Mutating an antibody Fv against a cyclophilin-like domain

The target is a cyclophilin-like domain-containing protein from Pseudomonadota: MKILFSFADQSFTATMDDTPSSRDLWDMLPLDLTAQDFSTNEKIATLPRKLSEEGAGPFTNPQPGDLCTYTPWGNLALFHAPYSYSPDLIRLGRLDGGVDPLRVRGTYPLHVSRLP

The starting Fv is: VH: EVQLQESGPSLVKPSQTLSLTCSVTGDSVTRNNWSWIRKFPGNKLEYMGYIDYRGSTNYHPSLKSRISITRDTSKNQYYLQLNSVTTEDTATYYCASGLLEVWGAGTTVTVSS VL: DIVLTQSPATLSVTPGDSVSLSCRASQSVEEDLHWYQQKSHESPRLLIKYADELESGIPSRFSGSGSGTDFTLSINSVETEDFGMYFCQQTFNNSITFGGGTKLEIK

A model of the two together, with the target as the first chain:
Amino acid sequence: MKILFSFADQSFTATMDDTPSSRDLWDMLPLDLTAQDFSTNEKIATLPRKLSEEGAGPFTNPQPGDLCTYTPWGNLALFHAPYSYSPDLIRLGRLDGGVDPLRVRGTYPLHVSRLP
Amino acid sequence: EVQLQESGPSLVKPSQTLSLTCSVTGDSVTRNNWSWIRKFPGNKLEYMGYIDYRGSTNYHPSLKSRISITRDTSKNQYYLQLNSVTTEDTATYYCASGLLEVWGAGTTVTVSS
Amino acid sequence: DIVLTQSPATLSVTPGDSVSLSCRASQSVEEDLHWYQQKSHESPRLLIKYADELESGIPSRFSGSGSGTDFTLSINSVETEDFGMYFCQQTFNNSITFGGGTKLEIK
């Protein structure tokens, strides 16, 4: 499963894990969201509803480029710098081409779609 | 408006744990990142670490073995613990929000026997 | 770790002078460089974020420039309330460090 993100003049893809949470996001696409900067290490975009937490558990090796959902707020979290694990995060996948597109600061419309 | 206020002891003995509280008003500790910074005699600043909106922490590598930052969401407070202090930990300690746009007034802690 | 070197350590000026304070990073921090002022007996105050974005409420005589490793804080026509300490800080890649500071003092 690959998904395409578009905002501002940036376009990038992510490879999704094969999990109930990732499939729940996939089944909702396409989405038009709003991406905004949060903290010094992430972009966030609120989802129209929370994703499934079925089978979710701890993950290891949090790295820049991870795509997660933060369950209490129901948002996507796209990390472009080091971050720490939290039990309230579910990792959904990873960006394919590095984090540079995420470092474009600002609030933008975000289009999220499936890639064939 | 966001306001931050540090509280805790002004004197701590060597080898003990320094414990400070930051009380937050005008924002929720679950909605921002919250930092601790200290200023040494001689006007040198050190970023100590933060607790983020999720409750996860990020610490300066030189402090990682002895620092703990925690929060209490019901009191809207967050805390600094620094273990095994020495006189080199004598400093003014500040709490601050987000990209350090709002700072507390600071509290001076002396480590002395 | 990323070391920020501020120069000069002390800058003595007369009110009305225009000045530039330097901050140099040991490796590129892109634009993730911020400037703070601290006057005696006060908490630090954010002046400039992301190299050149003036913080709300800060006088327009302050400005920032640079990217990568070389950054400058400029004060056009220094006023008496501007004397104090100035610190740069970087947040690149969630690594957070301060420079050693520059003291701006009256000549």

The site runs from a largely aromatic patch around E42 (F38, Y70, W73), past loop residues S39, T40 and P82 to S86, to R103 and R105. Antibody residues are marked heavy or light and numbered sequentially along each chain; unmarked residues are the target's. All structures and binding effects are computed and await experimental confirmation.

1. The mutations are heavy T to V at position 30, Y to F at 53 and S to D at 56, and light Y to D at 50. The originals touch W73, the E42 patch, the Y85 backbone and R105, respectively. Predicted affinity falls sharply from the start, and no reliable pose emerges to explain why.

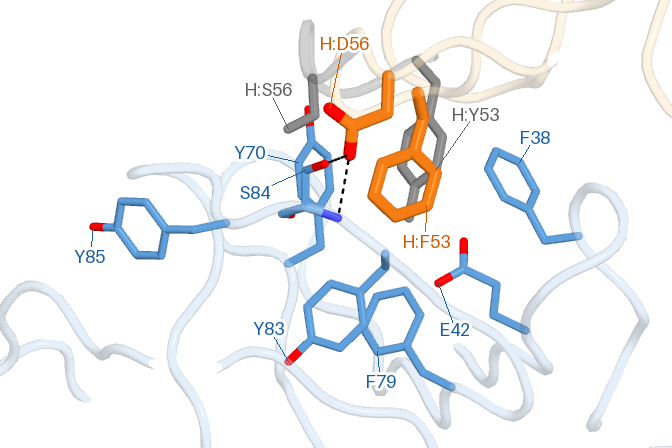
Heavy Y to F at 53 and S to D at 56 near E42 and Y85, with old side chains gray, new ones orange and target residues blue. Each close-up shows one of several predicted models, with close polar atoms joined by dashes; the text follows the consensus of the predictions, so the two can differ.

2. Heavy N to D at position 33 and light N to D at 94 alter hydrogen-bond partners of S39 and of T40 and P82; light E to D at 31 changes an unengaged residue. The set is computed to be unfavorable. The S39 bond survives and light D31 pairs with R105, but light D94 loses both bonds, perhaps because aspartate lacks the amide donor.

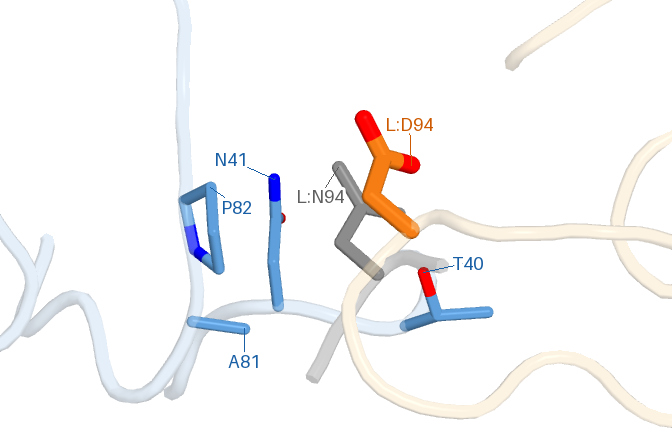
Light N to D at 94 near T40 and P82.

3. Heavy Y to R at position 53 changes the residue on the E42 patch, while heavy L to I at 99 and light N to K at 94 change neighbors of T40. This is predicted to be severely damaging. Without a dependable pose, lost aromatic packing is only a plausible cause.

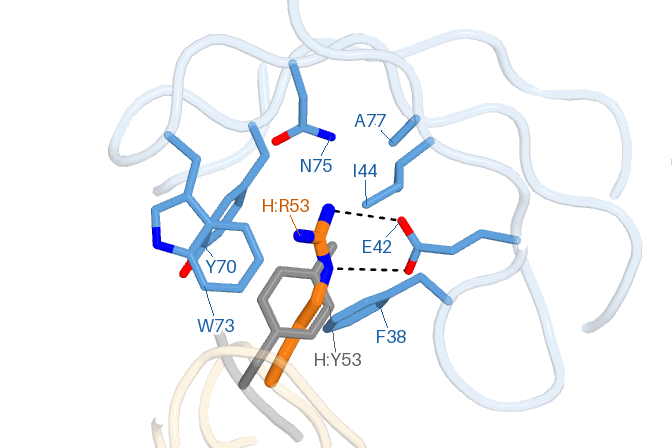
Heavy Y to R at 53 among F38, E42 and Y70.

4. Heavy T to S at position 30, beside W73, joins light E to D at 30, T to G at 91 and F to L at 92. The light originals form a salt bridge with R103, rest against T40 and lean on R103, respectively. Predicted affinity falls steeply. The geometry is uncertain, but smaller side chains may not reach these partners.

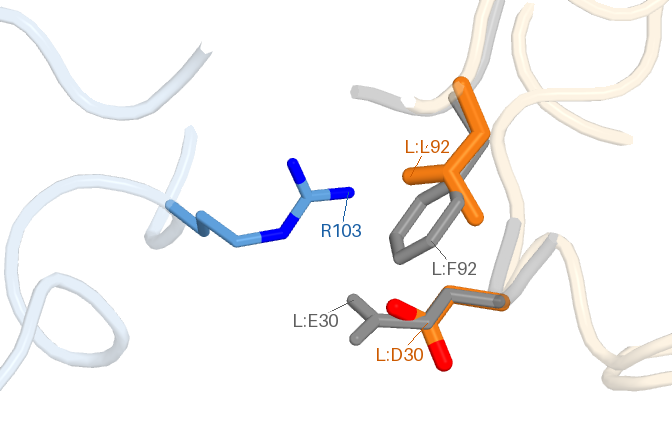
Light E to D at 30 and F to L at 92 by R103, overlaid on the earlier pose.

5. Heavy R to I at position 54 replaces a residue that pairs with E42, hydrogen-bonds to the S84 backbone and lies against Y70, F79, S86 and L89. Light N to S at both 93 and 94 alters neighbors of P82. The variant is computed to be very unfavorable. No clear pose results, though isoleucine cannot supply the salt bridge.

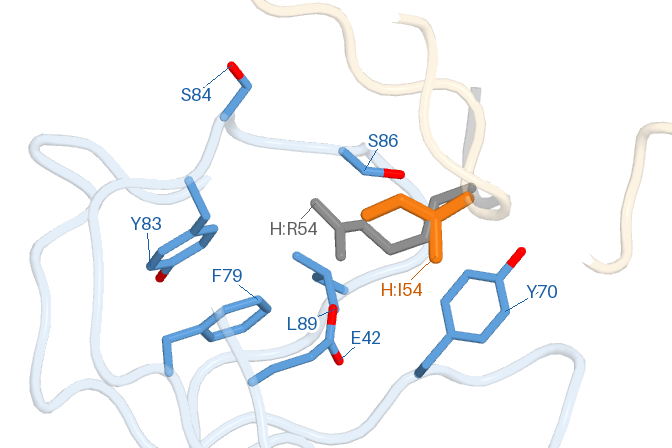
Heavy R to I at 54 near E42 and S84, on the earlier pose.

6. Heavy Y to W at position 53 and R to E at 54 change both partners of E42, alongside light Y to F at 50, on R105, and N to V at 94, on T40 and P82. Predicted affinity falls a long way. Placement is unreliable, but an acid facing E42 would probably be repelled.

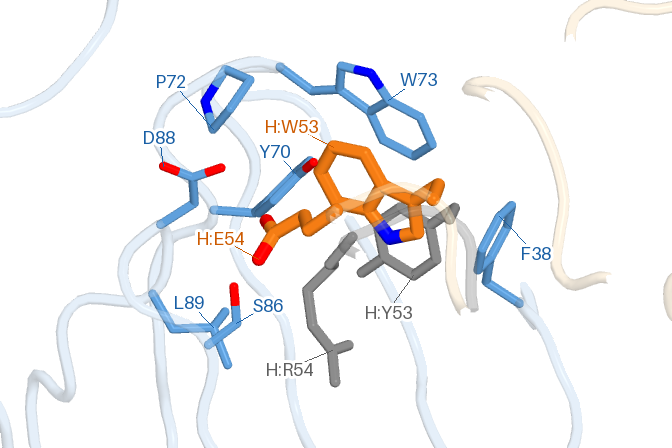
Heavy Y to W at 53 and R to E at 54 near Y70 and W73, on the earlier pose.

7. The light chain takes E to L at position 30, E to D at 31, T to D at 91 and I to F at 96. Light E30 pairs with R103 and light T91 contacts T40; the others have no steady partner. The combination is predicted to be advantageous and becomes the current lead. Light D31 pairs with R105, and light D91 and F96 sit against T40, gains that may outweigh losing the salt bridges to R103.

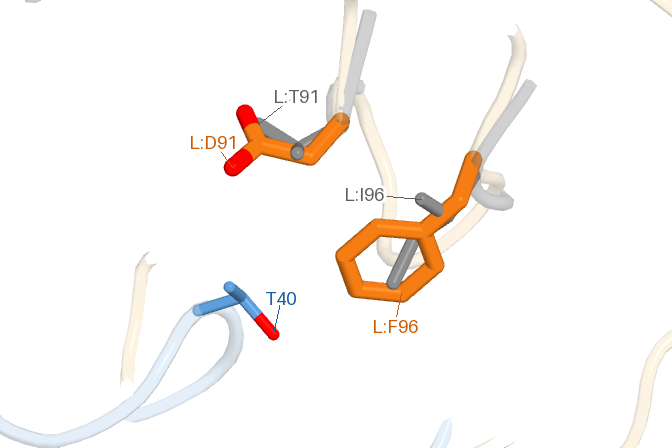
Light T to D at 91 and I to F at 96 beside T40.

8. Heavy R to I at position 31, which grazes F38 and W73, accompanies heavy Y to W at 53 and R to V at 54, the E42 partners. These are predicted to be highly damaging. The pose is unresolved, though removing the hydroxyl and charge that engage E42 is a likely cost.

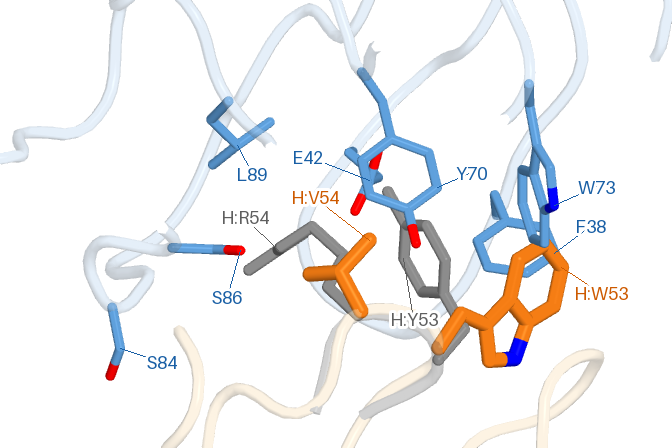
Heavy Y to W at 53 and R to V at 54 near E42, on the earlier pose.

9. Heavy L to K at position 99 alone replaces a leucine resting on T40. Predicted affinity rises, making this the current lead. The lysine only brushes S39 and T40, while heavy N33 and Y53 settle against S39 and light D91 leaves T40. The benefit may therefore be indirect, through closer seating around S39.

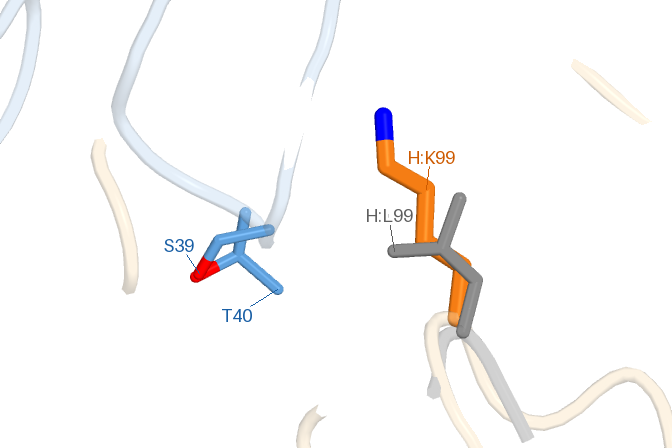
Heavy L to K at 99 beside S39 and T40.

10. Heavy R to N at position 54 changes the charged partner of E42, with light N to Y at 93, loosely near P82, and F to I at 96, on T40. The result is computed to be strongly unfavorable. There is no trustworthy pose; asparagine's shorter reach and missing charge may contribute.

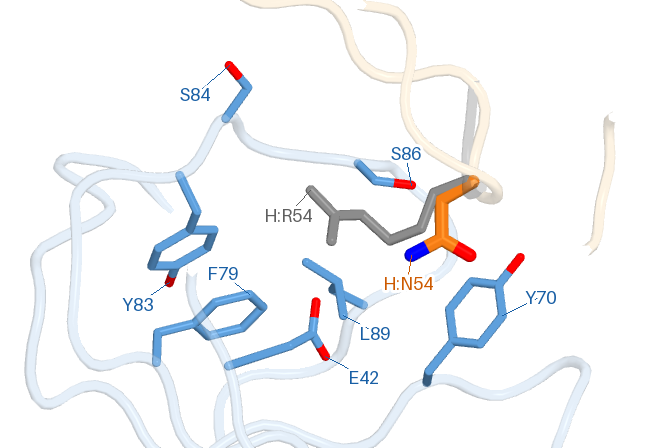
Heavy R to N at 54 near E42 and Y70, on the earlier pose.

11. Light N to D at position 94 now comes alone, replacing the amide bonded to T40 and the P82 backbone. Predicted affinity falls. The aspartate lies against P82 with neither bond, and heavy-chain packing on S39 loosens. In this background, the amide's ability to donate hydrogen bonds seems useful.

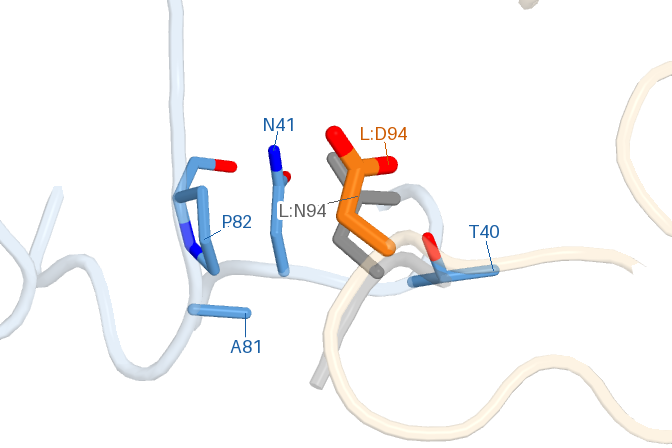
Light N to D at 94 with T40, N41 and P82.

12. Heavy Y to Q at position 53 and R to M at 54 replace the E42 partners; light Y to E at 50 and N to W at 94 replace contacts to R105 and to T40 and P82. This is predicted to be very damaging. With no credible pose, the cause cannot be assigned.

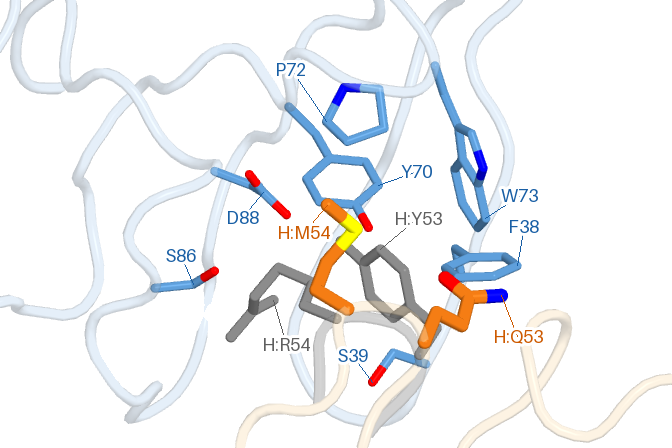
Heavy Y to Q at 53 and R to M at 54 near F38 and Y70, on the earlier pose.

13. The heavy chain takes T to W at position 30, N to L at 33, R to W at 54 and K to Q at 99, where the originals meet W73, S39, E42 and the S39 loop, respectively. Predicted affinity falls markedly. The complex is poorly defined, but hydrophobic replacements could leave S39 and E42 short of polar partners.

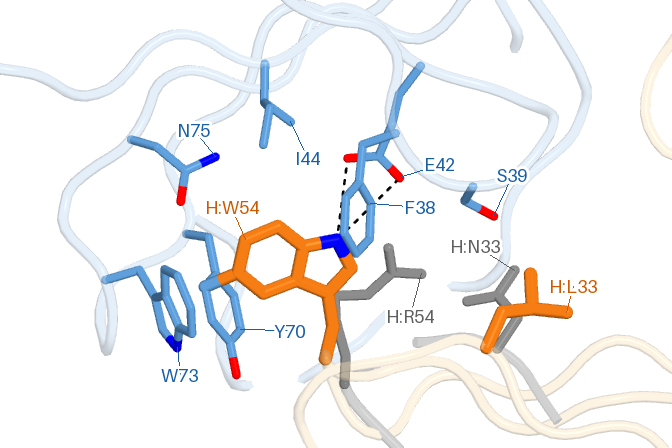
Heavy R to W at 54 and N to L at 33 near S39 and E42.

14. Heavy R to M at position 31, bordering F38 and W73, comes with light D to Q at 31, F to Q at 92 and N to H at 93. The light originals pair with R105, lie against R103 and skim the P82 loop, respectively. The set is computed to be highly unfavorable. Its pose is doubtful, though weaker engagement of the target's arginines is a reasonable guess.

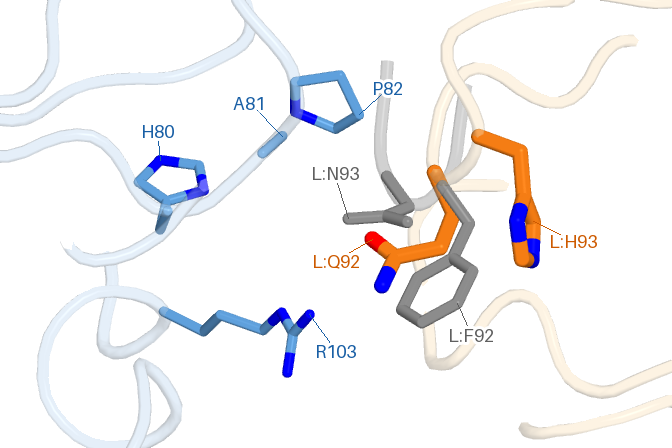
Light F to Q at 92 and N to H at 93 near P82 and R103, on the earlier pose.

15. Heavy R to Y at position 31, again bordering F38 and W73, joins light D to W at 31 and Y to D at 50, both R105 contacts. Predicted affinity falls sharply. Heavy Y31 meets W73 and light D50 pairs with R105, but light W31 has no steady partner and light E53 loses its salt bridge. The exchange around R105 appears to be a net loss.

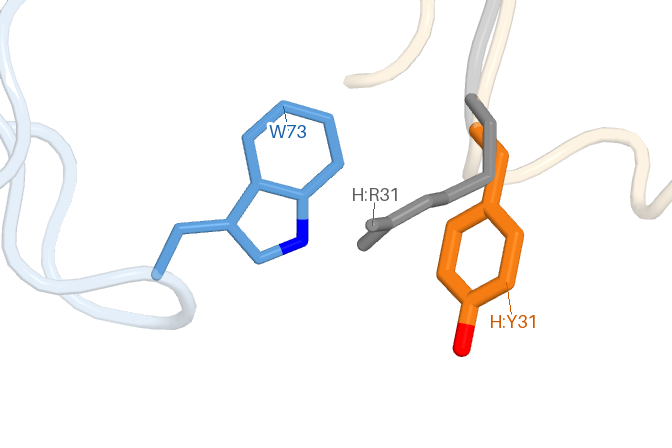
Heavy R to Y at 31 beside W73.

16. Heavy R to F at position 54 changes an E42 partner, light D to N at 31 and E to L at 53 change R105 partners, and light N to D at 94 changes the link to T40 and P82. Together they are predicted to be severely damaging. Heavy F54 still contacts Y70, S86 and L89, but the mutated residues' salt bridges vanish. A gained bridge from light D32 to R103 apparently cannot compensate.

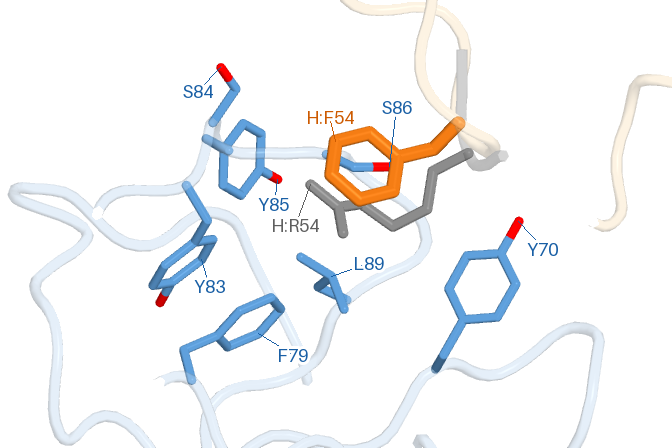
Heavy R to F at 54 among Y70, S86 and L89.

17. Heavy Y to F at position 53, light D to H at 31 and light N to D at 94 alter polar contacts to E42, to R105, and to T40 and P82. Predicted affinity falls far below the current lead's. Heavy F53 keeps its aromatic neighbors without bonding to E42, and light H31 only grazes R105. The tyrosine hydroxyl may matter, although it is not tested alone.

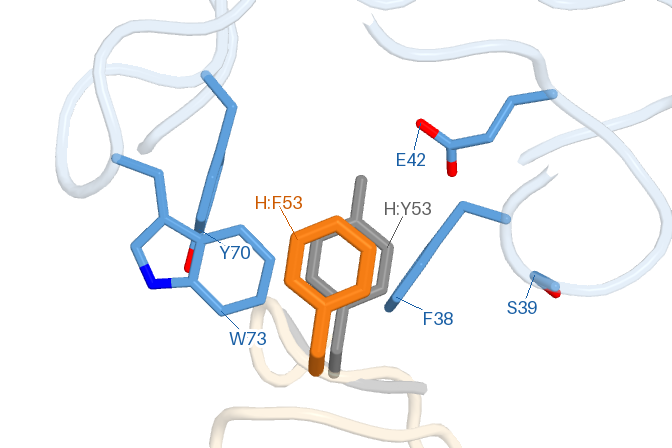
Heavy Y to F at 53 with F38, E42, Y70 and W73.

18. Heavy N to D at position 33, on S39, and D to N at 52, with no steady contact, accompany light N to D at 94, on T40 and P82. The variant is computed to be favorable and becomes the current lead. Heavy D33 keeps the S39 bond, heavy R54 adds one to S86, and heavy K99 and light L30 close onto S39 and R103. Light D94 makes only glancing contacts. Both new aspartates appeared in unfavorable variant 2, so neutralizing heavy D52 or the nearby heavy K99 may help accommodate them, but neither effect is isolated.

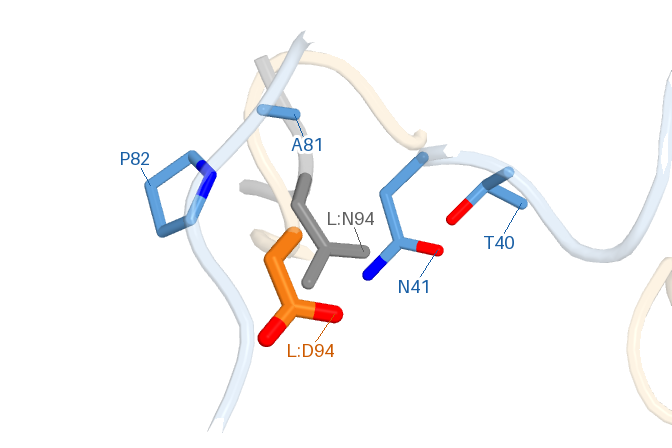
Light N to D at 94 near N41 and P82.

Variant 18 is the best overall. It carries the mutations of variants 7 and 9 as well as its own, and its predicted affinity is far above the start's, with a confidently modelled interface: VH: EVQLQESGPSLVKPSQTLSLTCSVTGDSVTRNDWSWIRKFPGNKLEYMGYINYRGSTNYHPSLKSRISITRDTSKNQYYLQLNSVTTEDTATYYCASGKLEVWGAGTTVTVSS VL: DIVLTQSPATLSVTPGDSVSLSCRASQSVLDDLHWYQQKSHESPRLLIKYADELESGIPSRFSGSGSGTDFTLSINSVETEDFGMYFCQQDFNDSFTFGGGTKLEIK

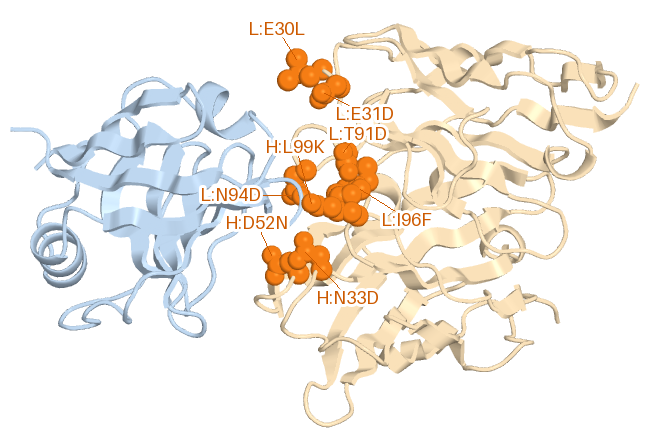
The final complex, with the target pale blue, the binder pale orange and mutated side chains as orange spheres.

The predictions favor tyrosine at heavy 53 and arginine at heavy 54, which combine packing on the aromatic patch with polar bonds to E42. Every variant replacing either fares much worse, though always with other mutations present. Around them, the models favor small hydrogen-bonding residues at heavy 33 and 56, for S39 and the Y85 backbone, and lysine over leucine at heavy 99.

On the light chain, the favored design meets R105 with acids at 31 and 53 and tyrosine at 50, R103 with leucine at 30 and aspartate at 32, and T40 with aspartate at 91 and phenylalanine at 96. The predictions argue against trading the salt bridges to E42 and R105 for hydrophobic bulk, and against aspartate at light 94 as a lone change.